The surface this binder covered, on a bacterial MaoC-like domain-containing protein, was built from strands and the loops around them. It offered a cluster of arginines, a largely nonpolar patch, and an edge where a lysine lay near a glutamate. The binder was a 63-residue miniprotein that laid two helices across it. Every structure and outcome here came from computer prediction, and none from an experiment.

Target sequence: MSSATGLAPGDSVEFRRALSAADIIAFAGLSGDDDPVHVDADFARTTVFGRCIAHGAHVMALVSAASSLMSRRAVAAGCRGTPVSAGYDRIRFTHPVFAGDSLTVRYTIDAVEESPARSLSRFEVANQDGKTCLVGTHILRFA

Starting binder: SSERLRRLQEELEELIDELAEAYAKLVASGATPSEYEAARADHERQWERVDRQEEKIAEEANS

The predicted pose of the binder on its target:
């Protein structure tokens, strides 16, 4: 018999994803968020960044991918039901993400609860220079 | 100890809150060159505080 979550504190997944200029433009089209700071190089040159930056929500999407990898681990470990994303908490953006950045996504179980069955996980996204760009908590709920 | 490690991790989260506030000031529109320079310096300082805290956590986890 497995626990309700199939997970334990310290369990983690990590992967790397490069963000291209084409990815940022595609996300602007998908989301409808075409703010000039993301898509207009001439405008972005006037900002403190000097170039276009990725949407914070785009960086969050990588966390969703990490949570899917962890969910597959939970299912393989015999968790109860299908894990579902129940929310995000304490989201902090701490550094811009630029086209060409290689992002490392780290998603680590901090706590497991049994009633209701949930996992609370710390996620972090860092760029190729080790600068943290995004930190927060993700909640998976199990039946 | 587990209690010391948890305290260090809670402190890290508070430092990350301050780093995020420094980042928000860095991205604020309308900054003068002097204001931008100060915001960039503050953001770098908060990075150093976070790095030092992460080192403390790593040392505690390995002790």
């Amino acid at each position: 018999m497995s626990s309700a979550t199939g997970l334990a504190p310290g369990d983690s997944v990590e992967f790397r994803r490069a963000l291209s200029a084409a990815d940022i433009i595609a996300f602007a089209g998908l989301s409808g968020d075409d703010d000039p700071v993301h898509v207009d190089a001439d405008f972005a040159r006037t900002t403190v960044f000097g170039r276009c930056i990725a949407h914070g929500a785009h960086v969050m999407a990588l966390v969703s991918a990490a949570s899917s990898l962890m969910s597959r681990r939970a299912v393989a470990a015999g968790c109860r039901g299908t894990p579902v994303s129940a929310g995000y908490d304490r989201i902090r953006f701490t550094h811009p993400v630029f086209a060409g950045d290689s992002l490392t996504v780290r998603y680590t179980i901090d706590a497991v609860e049994e009633s209701p069955a949930r996992s609370l996980s710390r996620f972090e996204v860092a760029n190729q220079d080790g600068k943290t760009c995004l930190v927060g908590t993700h909640i998976l709920r199990f039946a | 100890s587990s209690e010391r490690l948890r305290r260090l991790q809670e402190e890290l989260e508070e430092l990350i809150d301050e780093l995020a506030e420094a980042y928000a000031k860095l991205v604020a529109s309308g900054a003068t060159p002097s204001e931008y320079e100060a915001a960039r310096a503050d953001h770098e300082r908060q990075w150093e505080r976070v790095d030092r805290q992460e080192e403390k956590i790593a040392e505690e986890a390995n002790s």

In the starting model, the binder's first helix set Glu13 and Asp17 among the target's Arg90, Arg92 and Arg122, and Tyr23 against the target's Phe49 and the loop from Phe93 to Pro96. The second helix ran from the target's Val48 to its Lys131 and Glu124. Each mutant carried edits to the binder and was compared with the parent sequence, meaning the best design up to that point.

After Tyr36Val, the binder was predicted to bind more tightly. On the second helix, the tyrosine had rested against the target's Val48, which the smaller valine only grazed. Elsewhere, the binder's Glu44 gained a salt bridge to the target's Lys131. Shedding the ring may have let the helix settle better. This mutant became the parent sequence.

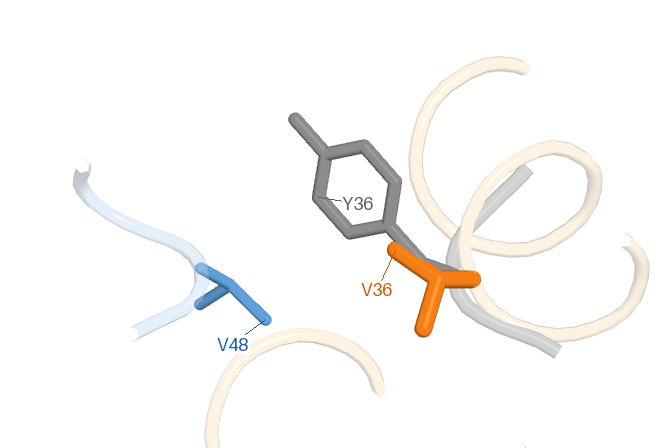
Tyr36Val beside the target's Val48, with the old side chain in gray, the new one in orange and target residues in blue. These views use one predicted model apiece and draw its polar contacts as dashes; the discussion ignores those that don't recur across predictions.

Asp17Glu/Ala20Thr/Arg40Glu/Glu44Gln was evaluated next, and the predicted effect on binding was strongly unfavorable. The model could not place this mutant reliably. In the parent sequence, Asp17 had paired with the target's Arg90 and Arg92, Ala20 had lain against Arg92, Arg40 had hydrogen-bonded to the backbone of Val48, and Glu44 had paired with Lys131. With all these disturbed together, no single edit could be blamed.

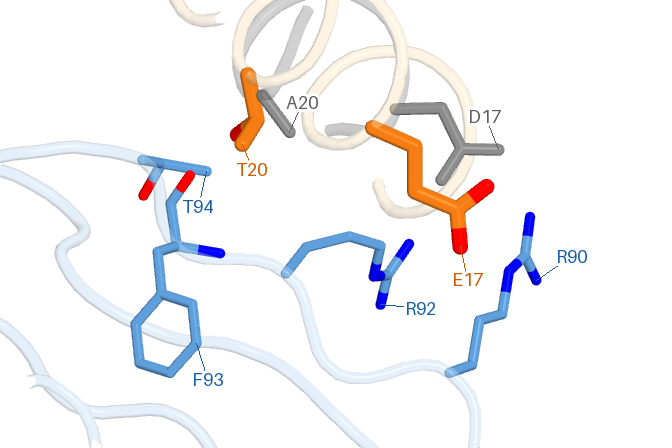
Ala20Thr and Asp17Glu, laid onto the earlier design's pose, near the target's Arg90, Arg92, Phe93 and Thr94.

With Glu13Val/Arg40Tyr, predicted affinity fell far below that of the parent sequence. Again no trustworthy placement emerged. Valine could not reproduce the salt bridges from Glu13 to the target's Arg92 and Arg122, and tyrosine displaced the arginine that had bonded to the target's backbone at Val48. Altering a polar anchor on each helix was plausibly too much.

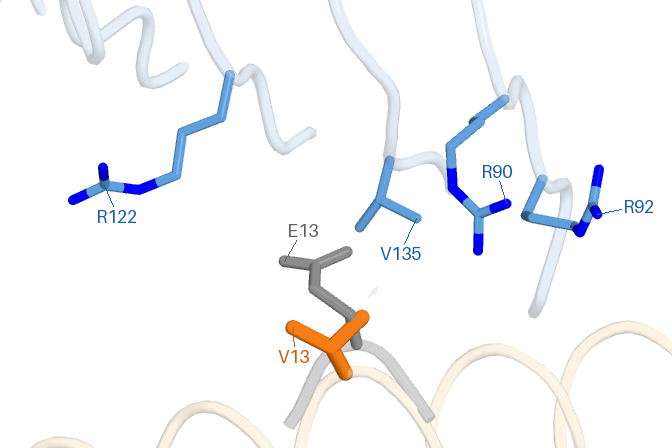
Glu13Val with the target's Arg90, Arg92, Arg122 and Val135.

The bottom line on Leu12Tyr/Leu19Asn/Trp47Asp/Glu54Asn was essentially unaffected binding in the model. Tyr12 only skimmed the target, Asn19 kept the leucine's contact with the target's Thr94, and Asp47 stayed against Lys131. Asn54 removed a negative charge beside the target's Glu124, and the binder's Asp51 replaced Glu44 as the partner of Lys131. However, Glu13 lost its bridge to the target's Arg122 and its backbone hydrogen bond to Arg92. Gains and losses may have cancelled, and the parent sequence stayed.

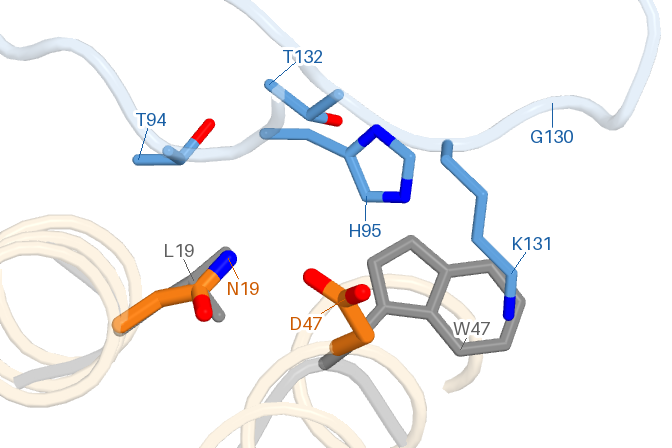
Trp47Asp and Leu19Asn with the target's Thr94, His95, Gly130, Lys131 and Thr132.

The modeled complex suggested that Leu19Arg greatly loosened binding. The arginine still lay against the target's Thr94, but its surroundings shifted. The binder's Ile16 left the target's Val135, His43 stopped leaning on His95, and Glu44 lost Lys131, while Trp47 picked up His95 and Thr132. This lone edit suggested that a long, positive side chain fitted poorly here, on a surface already rich in positive charge.

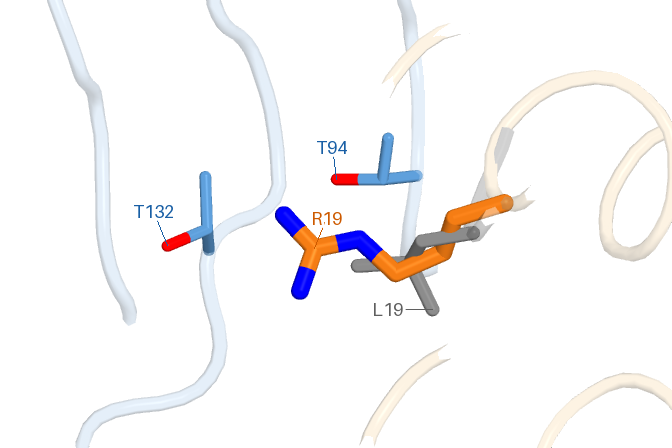
Leu19Arg with the target's Thr94 and Thr132.

Glu13Leu/Ile16Tyr was predicted to render the binder far less potent at binding. Leu13 kept its backbone hydrogen bond to the target's Arg92 but had no charge to pair with Arg92 or Arg122. Tyr16 retained the isoleucine's contacts with Arg92 and Val135 and also reached Thr132, while the binder's Glu44 lost its salt bridge. The missing carboxylate at position 13 was the likelier cause, though neither edit was isolated.

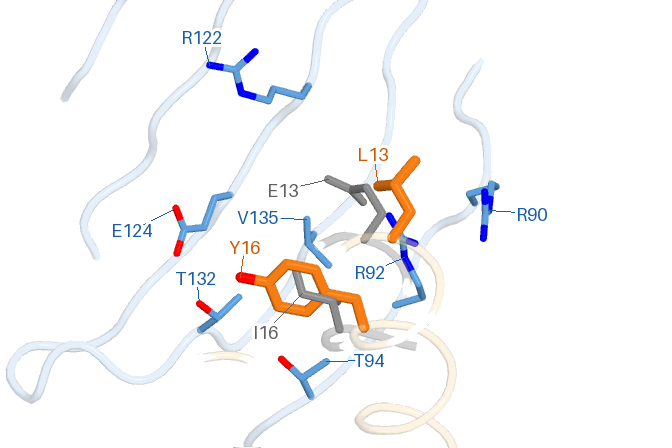
Ile16Tyr and Glu13Leu near the target's Arg90, Arg92, Arg122, Thr132 and Val135.

After Leu12Asp/Arg40Met/Glu44Asp/Glu54Met, the binder was expected to bind more loosely. It also adopted a different pose. Asp12 paired with the target's Arg92, and Asp44 with Arg90, albeit close to the like-charged Asp89. Met40 leaned on Arg90, the bond to the Val48 backbone was gone, and Met54 found no lasting partner. New salt bridges in a new arrangement apparently did not repay what was lost.

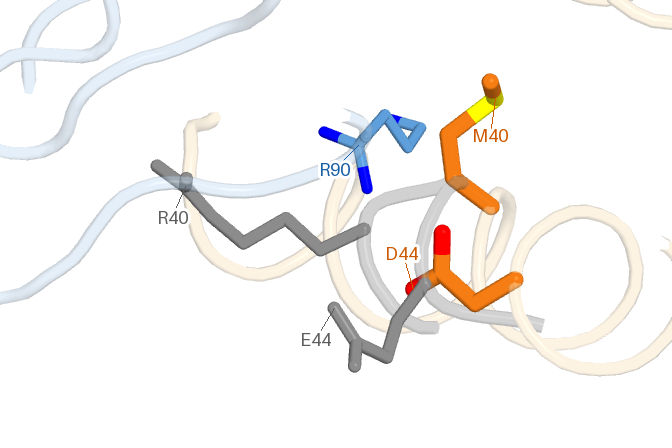
Glu44Asp and Arg40Met near the target's Arg90, with the old binder laid onto the new pose.

For Leu12Val/Glu13Arg/Leu26Val/Arg40Gly, the computed call was neutral. The pose changed here too. Arg13 now hydrogen-bonded to the backbone of the target's Phe49 and rested on Phe98, while the backbone of Gly40 bonded to Arg92. Val12 brushed Val48, and Val26 made no consistent contact. The tie therefore said little about how these edits suited the original pose, and the parent sequence was retained.

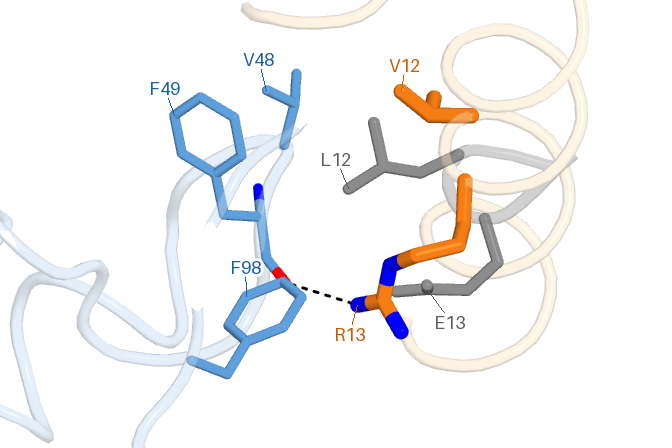
Glu13Arg and Leu12Val near the target's Val48, Phe49 and Phe98, with the old binder laid onto the new pose.

With Glu54Lys, predicted affinity was neither appreciably raised nor lowered. On the second helix, the glutamate had sat near the target's Glu124, negative beside negative. Lysine turned that into a salt bridge and added a hydrogen bond to Thr132. The contacts did not explain why this brought no benefit, although exposed ion pairs often gain little over their interactions with water. The edit was not kept on its own.

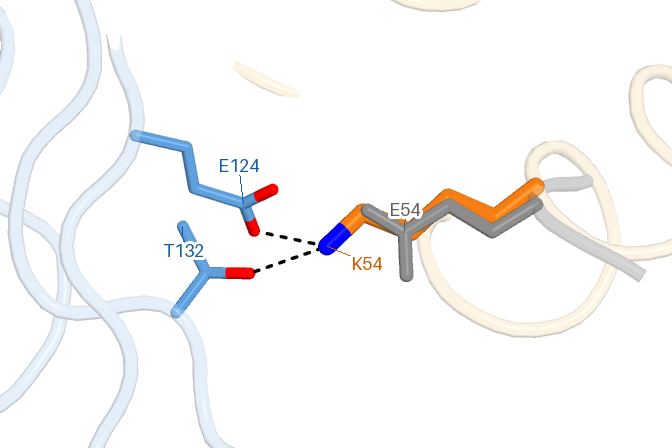
Glu54Lys with the target's Glu124 and Thr132.

For Trp47Ser/Glu54Lys, the bottom line was improved predicted binding. The tryptophan had pressed against the target's Lys131, whereas serine hardly reached it, and the binder's Asp51 now paired with that lysine. Lys54 engaged the target's Glu124 and Thr132, plus the backbone of Gly130. Glu13 gained a bridge to Arg90 but lost its backbone bond to Arg92. Since Glu54Lys alone had been neutral, Trp47Ser made the difference in this background, perhaps by clearing room for charge pairing. Both edits entered the parent sequence.

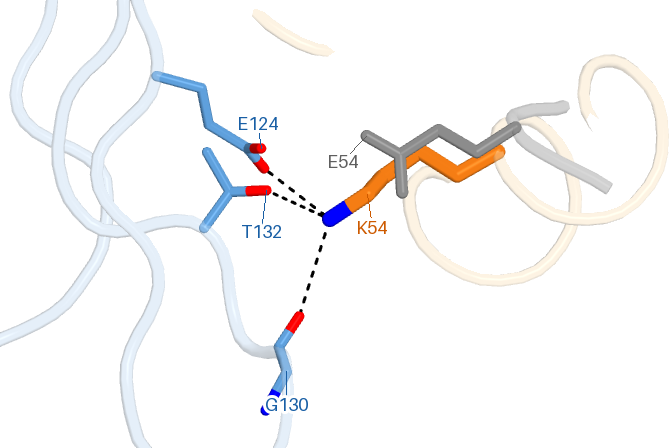
Glu54Lys with the target's Glu124, Gly130 and Thr132.

The modeled complex indicated that Ile16Tyr/Leu19Ala/Val27Gln/Ala31Thr tightened binding. Tyr16 lay on the target's Thr132 and Val135, where isoleucine had touched Arg92 and Val135. Ala19 still met Thr94, Gln27 still met Phe49, and Thr31, in the binder's loop, stayed clear of the target. Glu13 recovered its backbone bond to Arg92. Tyrosine was thus acceptable at position 16 in this setting, perhaps helped by a smaller neighbor at 19, but the credit belonged to the set. All four edits were carried forward.

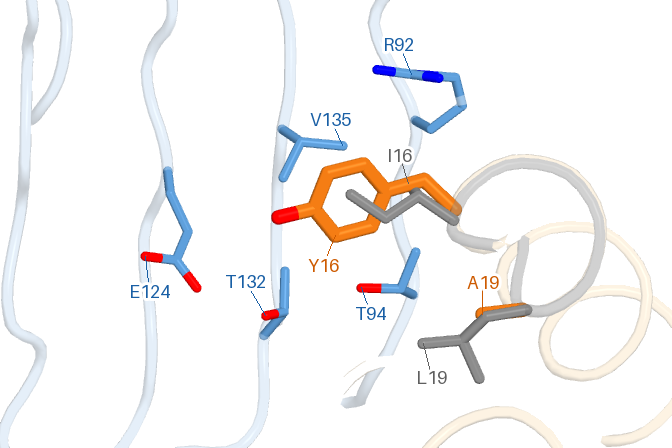
Ile16Tyr and Leu19Ala with the target's Arg92, Thr94, Glu124, Thr132 and Val135.

Lys25Tyr/Gly30Ala was predicted to leave the binder about as potent as the parent sequence. Neither position, one on the first helix and one in the loop, made persistent contact with the target before or after, which probably explained the indifference. The edits were dropped.

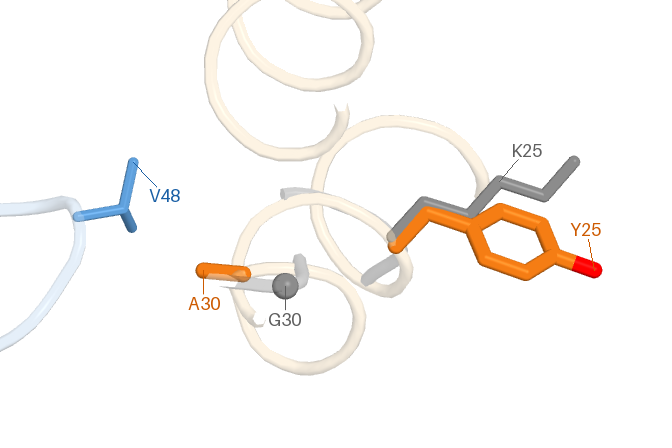
Gly30Ala and Lys25Tyr with the target's Val48.

After Glu13Val/Asp17Glu/Arg40Tyr/His43Phe, the binder likely bound more loosely, by prediction. Val13 gave up the salt bridges to the target's Arg90 and Arg92, although Glu17 kept its own. Tyr40 still touched Val48, and Phe43 lay on His95 and Pro96, but the hydrogen bonds from these positions to the target's backbone at Val48 and Thr94 disappeared. Nonpolar contact seemed a poor substitute for directed polar bonds.

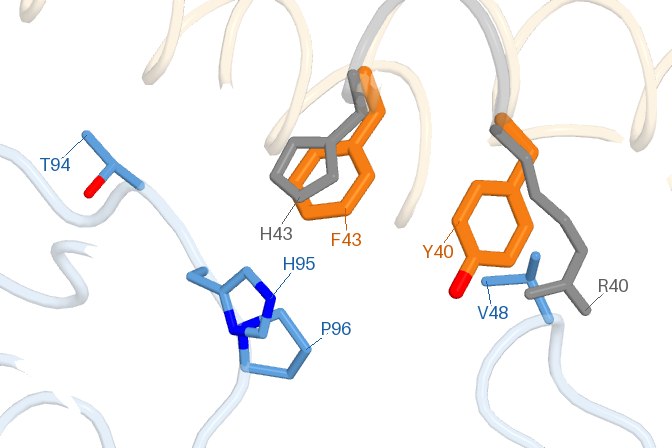
His43Phe and Arg40Tyr with the target's Val48, Thr94, His95 and Pro96.

When Glu13Arg/Tyr16Leu/Tyr23Phe/Leu26Val was evaluated, the predicted call was strongly unfavorable. Leu16, Phe23 and Val26 all kept the target partners of the residues they replaced. Arg13, however, lost the glutamate's bonds and merely brushed the target's Arg92. Placing a positive charge beside arginines was the most visible liability in this pose, though the smaller side chains and the missing hydroxyl at 23 could also have mattered.

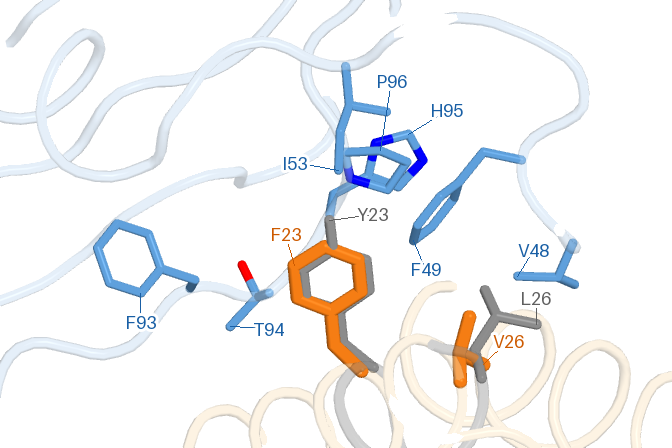
Tyr23Phe and Leu26Val with the target's Val48, Phe49, Ile53 and Phe93 through Pro96.

With Leu26Tyr/Gln27Glu/Val36Gly/Lys54Glu, computed affinity was sharply lowered. Tyr26 and Glu27 stayed against the target's Phe49, and Gly36 remained marginal to Val48. Glu54 kept the hydrogen bond to Thr132 but again faced the negative Glu124. The binder's Arg40 and His43 both lost their bonds to the target's backbone. Extra bulk at 26 or a helix-weakening glycine may have unseated them, since the charge at 54 alone had mattered little earlier.

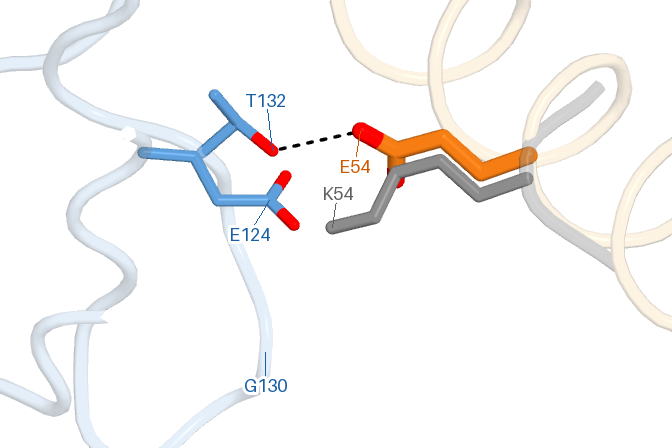
Lys54Glu with the target's Glu124, Gly130 and Thr132.

The bottom line on Gln9Tyr/Ser29Ala/Val36Ile/Asp51Asn was no real change in predicted binding. Tyr9 rested on the target's Arg122 as glutamine had, Ile36 grazed Val48, and Ala29 gave up the serine's faint contact there. Asn51 forfeited the salt bridge to the target's Lys131, suggesting that this pair was dispensable or its loss was offset. The parent sequence stood.

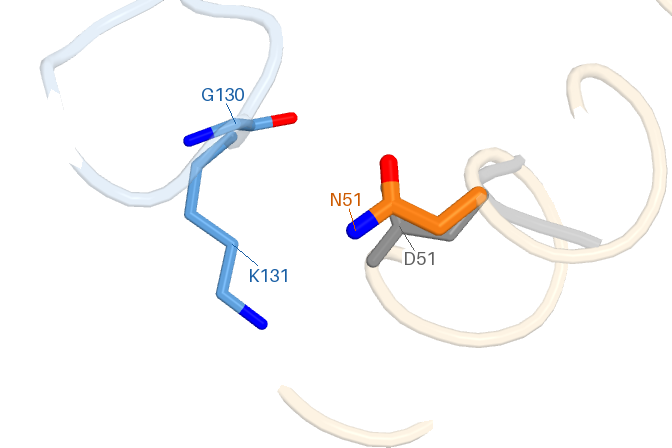
Asp51Asn with the target's Gly130 and Lys131.

The modeled complex suggested that Glu13Asp/Glu14Asn/Ala19Val/Ser47Ile loosened binding. The shorter Asp13 kept the target's Arg92 but exchanged Arg90 for Arg122, while Asn14 hydrogen-bonded to Arg90. Val19 stayed on Thr94, and Ile47 lightly met His95 and Lys131. The binder's Tyr16 gained a hydrogen bond to Thr132, and Asp51 lost its salt bridge. Added bulk at 19 and 47 may have hurt, but the contacts gave no clear answer.

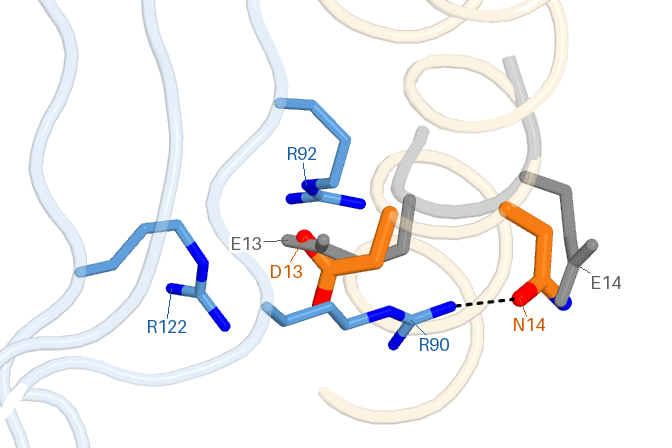
Glu13Asp and Glu14Asn with the target's Arg90, Arg92 and Arg122.

The best design overall was the parent sequence carrying Ile16Tyr/Leu19Ala/Val27Gln/Ala31Thr/Tyr36Val/Trp47Ser/Glu54Lys. It was predicted to bind far better than the starting binder, with a confidently modeled interface.

Final binder: SSERLRRLQEELEELYDEAAEAYAKLQASGTTPSEVEAARADHERQSERVDRQKEKIAEEANS

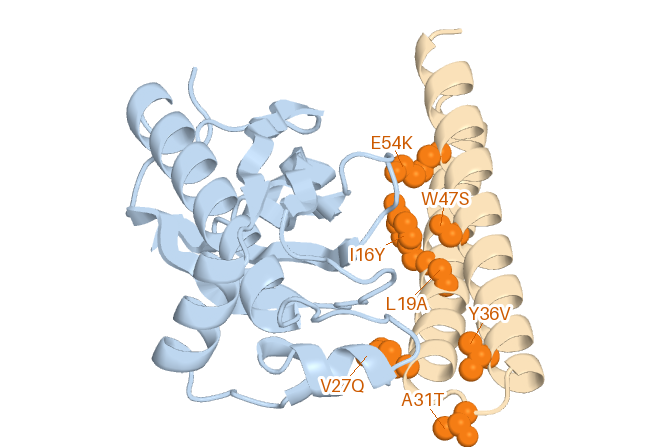
The whole final complex, with the target in pale blue, the binder in pale orange and side chains that differ from the start as orange spheres.

Taken together, the predictions favored acids at binder positions 13 and 17, facing the target's Arg90 and Arg92. They favored Tyr23 over the target's Phe49 and Phe93 through Pro96, flanked by Leu26 and Gln27, with Tyr16 on Thr132 and Val135. On the second helix, they favored Arg40 and His43 as hydrogen-bond partners for the target's backbone at Val48 and Thr94. Most of these preferences were inferred from grouped edits.

The predictions also favored modest side chains at binder positions 19, 36 and 47, namely alanine, valine and serine. Lys54 opposite the target's Glu124 appeared in a gain only alongside Ser47. The clearest thing to avoid was arginine at 19, followed by removing the acid at 13 or replacing Arg40, since every mutant that did either was predicted to bind worse or to sit in a different pose.